Client: A lone histidine sits among the helical residues of this site on Prp, the ribosomal processing cysteine protease from Pseudothermotoga. What does a binder need here?

The target sequence is: MIKASFASTNGHYVSFSFEGHSGLDVKGKDIVCAAVSTLAQHTARMLEKRCGAIVEKKRARLTVQIPCPSELSDFLVEELHESVEDIRSQYPRNLSVEVKVNEDRHTVVRS

The starting minibinder, 69 residues long, is: MSSSSEEVKEFAKAFLKELLRAFNLLTGGNKRKAAEFRRALEKIDFESEDFSVARKRAIKILLEFLAED

A model of the two together, with the target as the first chain:
């Protein structure tokens, strides 16, 4: 099973990760792994090149942090998120999606 | 949304190249299947279609080609 995690703060995507047996590596007949890996790696590359994202690639894990969210980064991550959800809808046993939303009430307080 | 349309189209073209690369890895470099897959992807008109629709179609084509044994 591949575990996808998306994190947002105050309406902006700030990070995402893909982890699992087939998270970053394409293996044999695992078509879910192929689709997810292609989407995730391409999105990570564009975020790194255009949005200053920090990309960490390990054997079965891809982590992307977005220190300065923008309209472009939110678009790219939203497109990724929607595509992953479409895949999960057809392959619910192969892919799980977690969304962490942090609406920090403390950030509305001016210092 | 509309102001980044040209960047989105360039992103879409690069995405298709990555799909072809993934397909080659999964099929062990089967040139016949790769040519058929490429031809199917080239029918997607990213210039006249919404990017989300075209991207979803490309993923569906990938999944269909890989599901053939």
């Amino acid at each position: 099973m591949i575990k996808a995690s998306f994190a947002s703060t105050n309406g902006h995507y700030v990070s995402f990760s893909f982890e699992g047996h087939s998270g970053l590596d394409v293996k044999g007949k695992d078509i879910v792994c192929a689709a997810v890996s292609t989407l995730a790696q391409h999105t990570a590359r564009m975020l790194e090149k255009r949005c200053g994202a920090i990309v960490e690639k390990k054997r079965a894990r891809l982590t992307v942090q977005i220190p300065c969210p923008s309209e472009l980064s939110d678009f790219l991550v939203e497109e990724l998120h929607e595509s992953v959800e479409d895949i999960r809808s057809q392959y619910p046993r192969n892919l799980s999606v977690e969304v962490k939303v942090n609406e920090d009430r403390h950030t509305v307080v001016r210092s | 949304m509309s102001s980044s349309s040209e960047e989105v189209k360039e992103f879409a073209k690069a995405f298709l190249k990555e799909l072809l690369r993934a397909f080659n890895l999964l099929t062990g470099g089967n040139k016949r299947k790769a040519a058929e897959f490429r031809r199917a992807l080239e029918k997607i008109d990213f210039e006249s279609e919404d990017f989300s629709v075209a991207r979803k179609r490309a993923i569906k084509i990938l999944l269909e080609f890989l599901a053939e044994d």

Consultant: We can judge each variant against the incumbent, the best design so far. All the structures and binding outcomes come from computation rather than measurement.

Client: What happens with S52R, I59V and L62F, all in the binder's third helix?

Consultant: The modelled interface improves, and this variant becomes the incumbent. The start has no reliable placement on the target. Now R52 lies against target E79, V59 against L39 and I87, and F62 against A34 and A35, whose small side chains plausibly leave room for a ring. No single edit can take the credit.

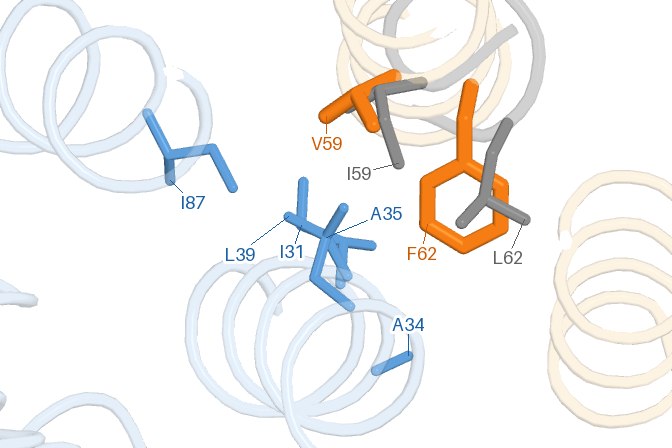
I59V and L62F near target I31, A34, A35, L39 and I87, with old side chains gray, new ones orange and target residues blue. Throughout, dashed lines are the polar contacts of just the one model drawn; the text counts only contacts that most of the models share.

Client: And M1Q at the binder's tip, with L26Q in its first helix?

Consultant: Predicted affinity is higher, so both carry forward. Neither residue at position 1 keeps steady contact with the target. L26 rests on target D30 and I31, whereas Q26 rests on I31 and A34. A polar amide may suit this partly charged edge, though the pair leaves that uncertain.

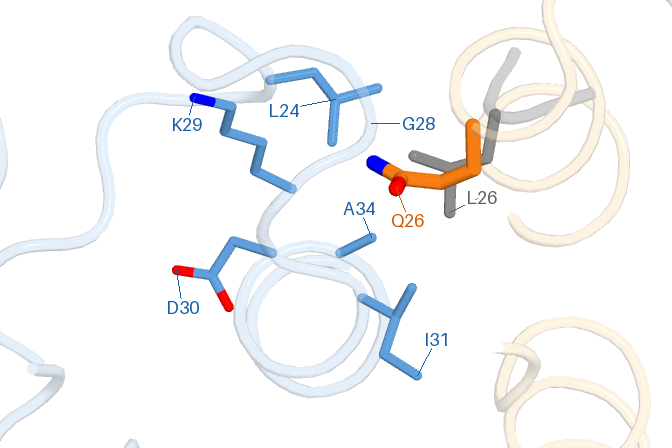
L26Q beside target D30, I31 and A34.

Client: What about E18G in the first helix?

Consultant: The modelled interface deteriorates, and the incumbent stays. Glutamate and glycine both only graze target T38, so the contacts explain little. Glycine's flexibility may destabilize the helix.

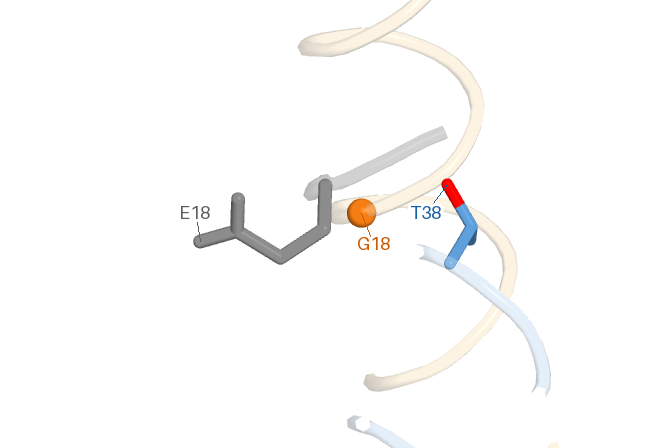
E18G near target T38.

Client: How does A14S fare, a turn earlier?

Consultant: It gives higher predicted affinity and is kept. A14 has no lasting target contact, while the serine hydroxyl hydrogen-bonds to the target's histidine, H42. Binder E18 also gains a salt bridge to target R45. Either contact could contribute.

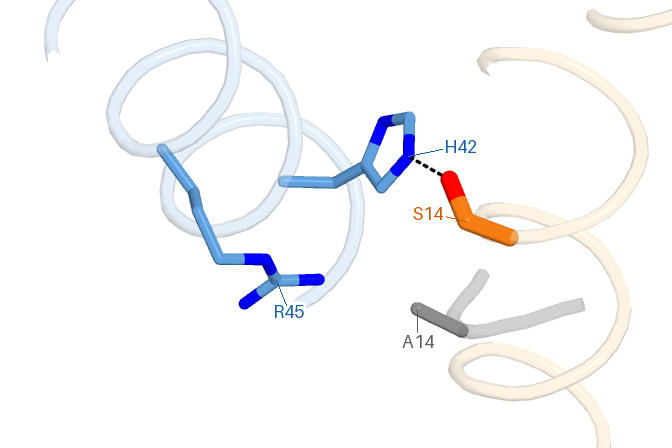
A14S with target H42 and R45.

Client: Suppose we combine E7Q, early in the first helix, with R52S.

Consultant: Predicted affinity is about the same, so the incumbent holds. E7 has a salt bridge to target R50, while neutral Q7 only brushes R50 and L72. R52 leans on target F75 and E79, and S52 instead hydrogen-bonds to E79. That bond may offset the losses, or those contacts may matter little here.

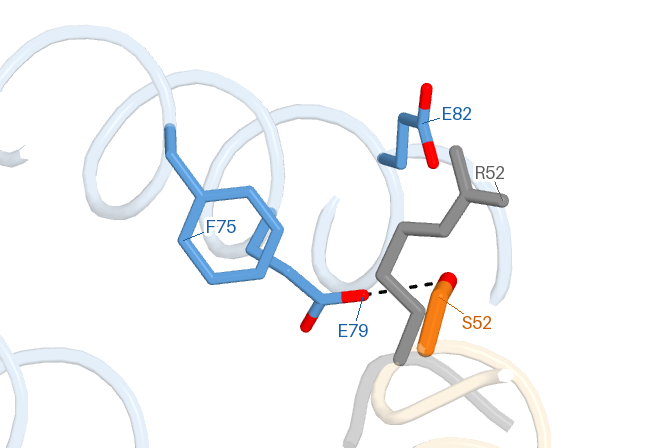
R52S near target F75, E79 and E82.

Client: What do F11L and E18L do to the first helix's contacts?

Consultant: Predicted affinity is far lower, and both are discarded. L11 keeps F11's backbone hydrogen bond to target H42 and its contact with M46 and L76, but misses R50. L18 lies against target H42 and R45 but cannot form glutamate's salt bridge. Binder K56 gains target S83, while binder F51 leaves F75. The lost ring, the lost charge or both could be responsible.

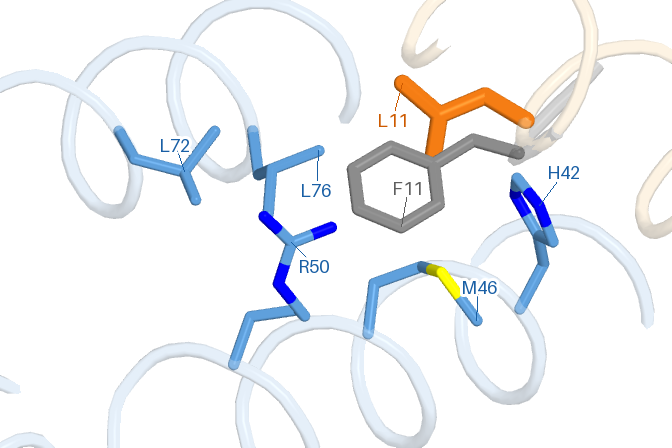
F11L among target H42, M46, R50, L72 and L76.

Client: And F15L, in the same helix?

Consultant: The modelled interface improves, making this the incumbent. F15 touches target T38, L39 and H42, while L15 retains only H42, backbone hydrogen bond included. Binder E10 now reaches target M46 and forms a salt bridge with K49. Binder F11 trades R50 for H42, and binder R55 loses target L39 and T43. The smaller side chain may let the helix settle differently.

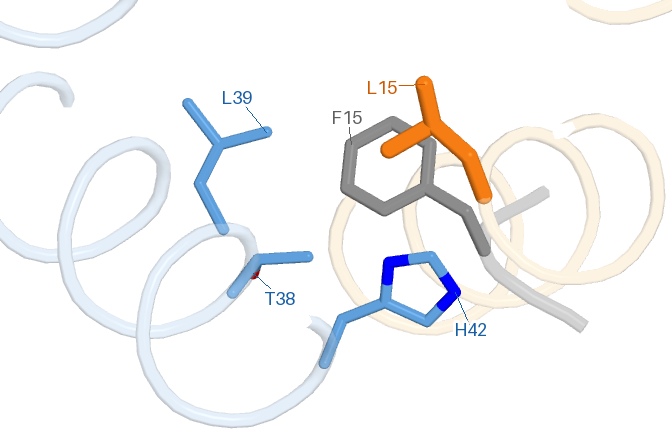
F15L beside target T38, L39 and H42.

Client: What comes of reversing a charge with R52E?

Consultant: Lower predicted affinity, so arginine stays. R52 forms salt bridges with target E78 and E79, whereas E52 puts negative charge near E79 and E82. Binder E10 also loses M46 and K49, and binder F11 its hydrogen bond to H42. Since serine is tolerated alongside E7Q, repulsion seems a likelier cause than a strict need for arginine.

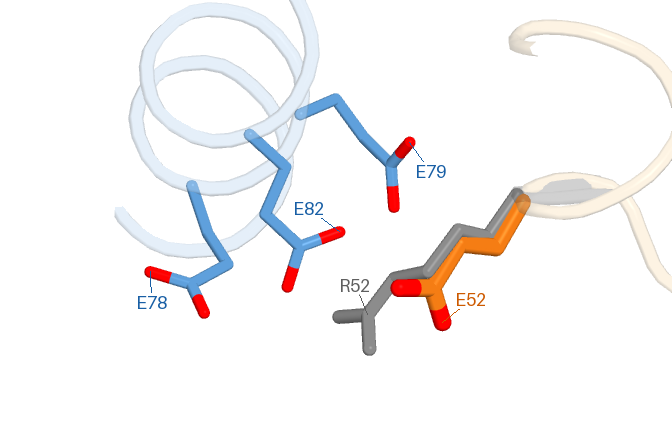
R52E facing target E78, E79 and E82.

Client: How about F11R?

Consultant: The modelled interface deteriorates sharply, and the edit is dropped. F11 nestles among target H42, T43, M46 and L76. R11 exchanges all that for a salt bridge to target E79, while binder E7, V8 and E10 lose L72, F75 and M46 respectively. An ion pair apparently cannot replace a ring in this largely nonpolar patch.

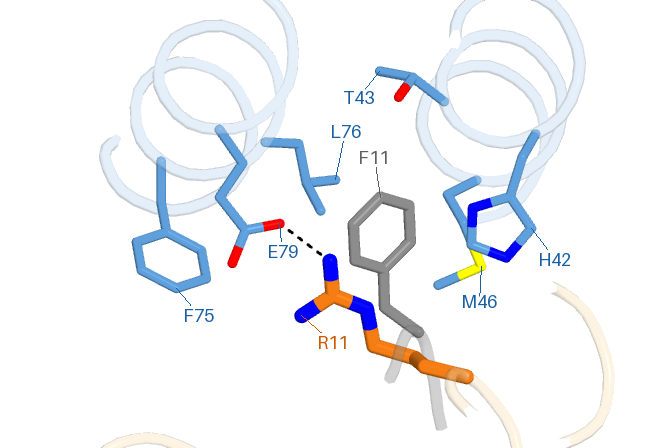
F11R with target H42, T43, M46, L76 and E79.

Client: What of E10R in the first helix with F51Y in the third?

Consultant: Predicted affinity is lower, and neither is kept. E10 touches target M46 and pairs with K49 and R50, while R10 brings a like charge close to R50. Y51 lies on target F75 and E79 just as F51 does. Binder L15 gains L39, and binder E7 loses L72. Charge reversal is the more obvious suspect, but it isn't isolated.

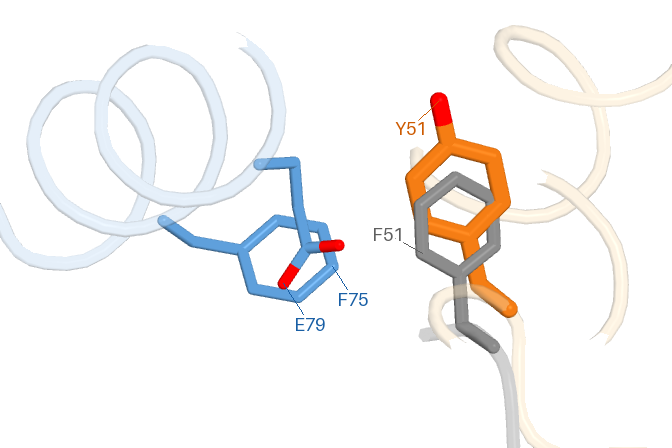
F51Y against target F75 and E79.

Client: What if Q26L restores the starting leucine?

Consultant: Predicted affinity is much lower, so Q26 remains. Glutamine skims target G28, K29, D30, I31 and A34, while leucine settles on A34 alone. Farther off, binder E10 loses M46 and K49, and binder F11 its hydrogen bond to H42. Position 26 may influence how the whole helix sits.

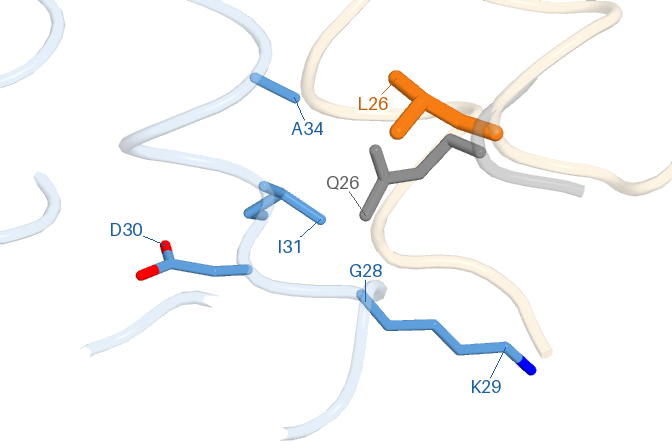
Q26L near target G28, K29, D30, I31 and A34.

Client: And F51Y paired with F62P?

Consultant: The modelled interface deteriorates severely, leaving the incumbent in place. F51 covers target F75 and E79, and F62 covers A34 and A35, but this variant has no dependable bound position. Proline removes a ring and tends to break helices, so it is the likelier cause, although tyrosine may contribute.

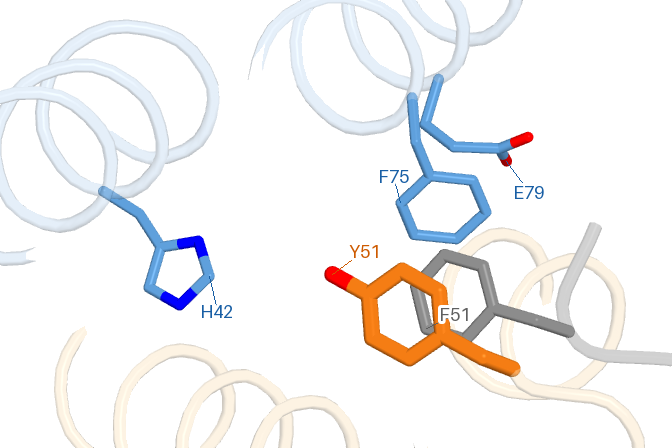
F51Y with target H42, F75 and E79.

Client: What happens with F11R, E18K and L63N together?

Consultant: Far lower predicted affinity, and all are rejected. The binder can no longer be placed reliably. In the incumbent, F11 fills its patch, E18 pairs with target R45, and L63, in the third helix, meets target I31, A35 and Y91. F11R is damaging alone. Lysine near R45 and an amide on a nonpolar surface could add to that.

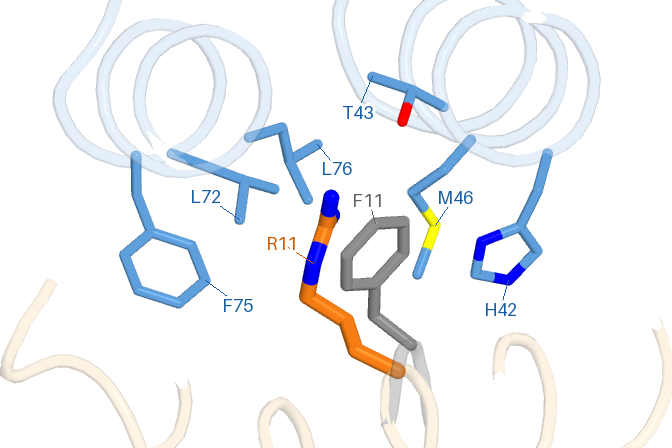
F11R, with the variant laid onto the earlier design's pose, near target H42, T43, M46 and L76.

Client: How does Q26G compare?

Consultant: Here predicted affinity is far lower, and the incumbent stands. Of glutamine's light contacts from target G28 to A34, glycine keeps only G28. Binder S14 sits closer against H42, but binder E10 and F11 suffer the same losses as with Q26L. Both replacements fare badly, suggesting that glutamine's reach and polarity matter together.

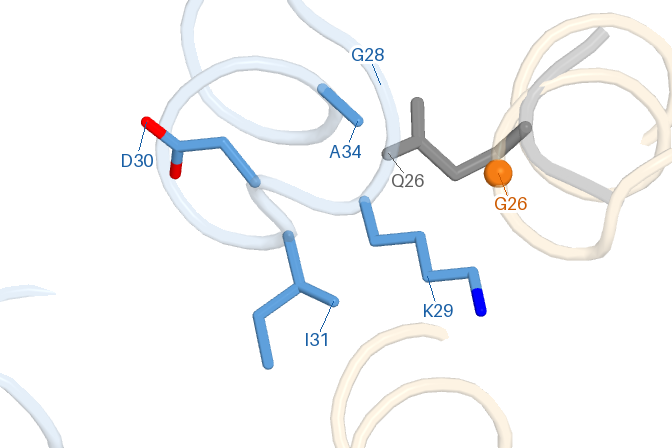
Q26G near target G28, K29, D30, I31 and A34.

Client: And returning to alanine with S14A?

Consultant: The modelled interface is essentially unchanged in quality, so S14 stays. Serine's hydrogen bond to target H42 gives way to a faint touch. That bond looks dispensable in this incumbent, despite the earlier gain from A14S.

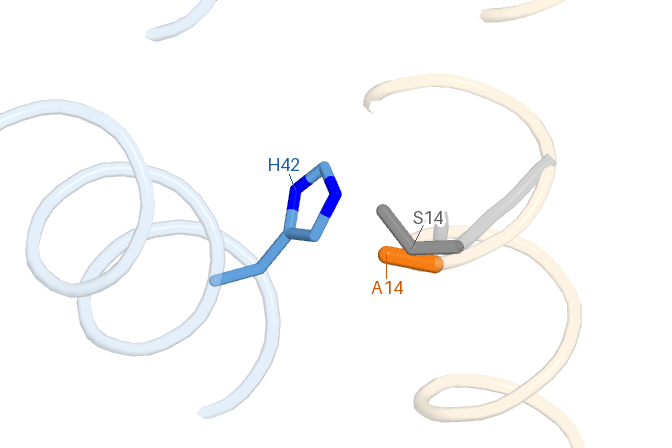
S14A beside target H42.

Client: What about S3V in the binder's opening loop, with K56N in the third helix?

Consultant: Predicted affinity is higher, and this becomes the incumbent. S3 has no stable contact, while V3 meets target L72 and F75, a natural nonpolar match. K56 hardly reaches target D86, but N56 rests against it. Binder R52 gains E82 and binder L63 gains I87, while binder E7 loses L72 and E10 loses M46 and K49. Either edit could drive the gain.

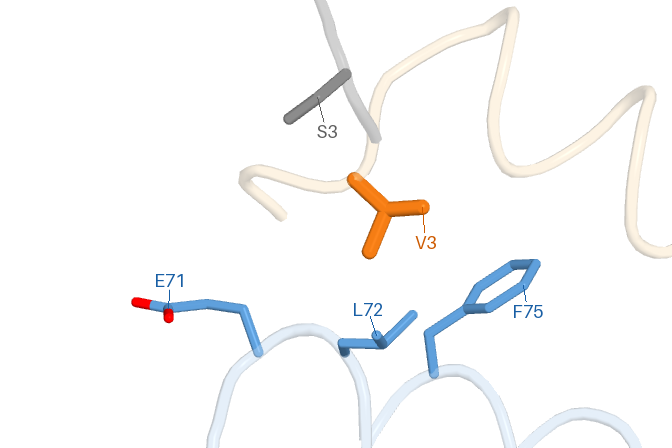
S3V, with the old binder laid onto the new pose, near target E71, L72 and F75.

Client: And K60N, further along the third helix?

Consultant: Predicted affinity holds roughly level, so the edit isn't adopted. K60 just grazes target Q90, and N60 hydrogen-bonds to it. Binder R55 gains a hydrogen bond to target S83, but binder L63 loses I87. The gains and loss may cancel.

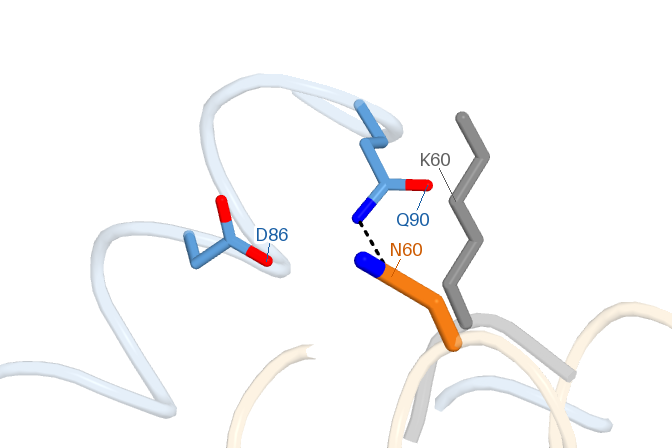
K60N near target D86 and Q90.

Client: Which design comes out best overall?

Consultant: The incumbent carrying M1Q, S3V, A14S, F15L, L26Q, S52R, K56N, I59V and L62F. Its interface is modelled with confidence, and its predicted affinity is far higher than the start's.

Its sequence is: QSVSSEEVKEFAKSLLKELLRAFNLQTGGNKRKAAEFRRALEKIDFESEDFRVARNRAVKIFLEFLAED

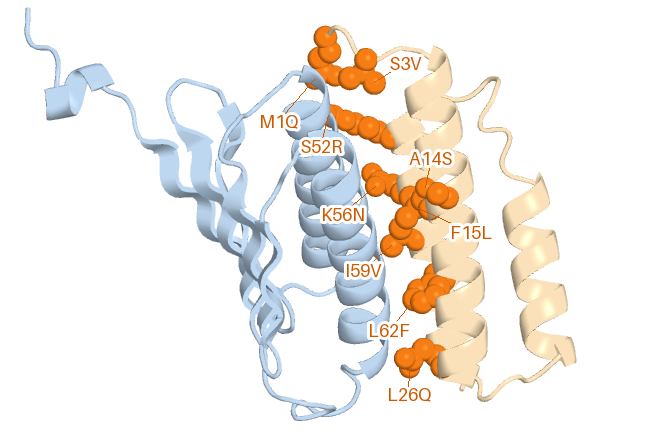
The whole final complex, with the target pale blue, the binder pale orange and side chains that differ from the start as orange spheres.

Client: So what does this target want from a binder?

Consultant: The predictions favor two helices with nonpolar side chains at the centre and matched charges alongside. In the binder's first helix, they favor aromatic F11 against target H42, M46, F75 and L76, with leucine rather than phenylalanine at 15, by L39 and H42. Position 14 accepts serine or alanine. Position 26, near target A34, prefers glutamine to leucine or glycine.

In the binder's third helix, V59, F62 and L63 cover the nonpolar surface of target I31, A34, A35, L39, I87 and Y91. At the binder's tip, V3 extends the coverage to target L72 and F75. These positions lack single-edit tests, so their individual worth is less certain.

For charge, the predictions favor binder R52 and R55 by the target's acidic E78, E79 and E82, and glutamates on the first helix toward its basic face, with binder E7 pairing with R50. They disfavor an acid at binder position 52, arginine at 11 and glycine at 18 or 26, and probably arginine at 10 and proline at 62.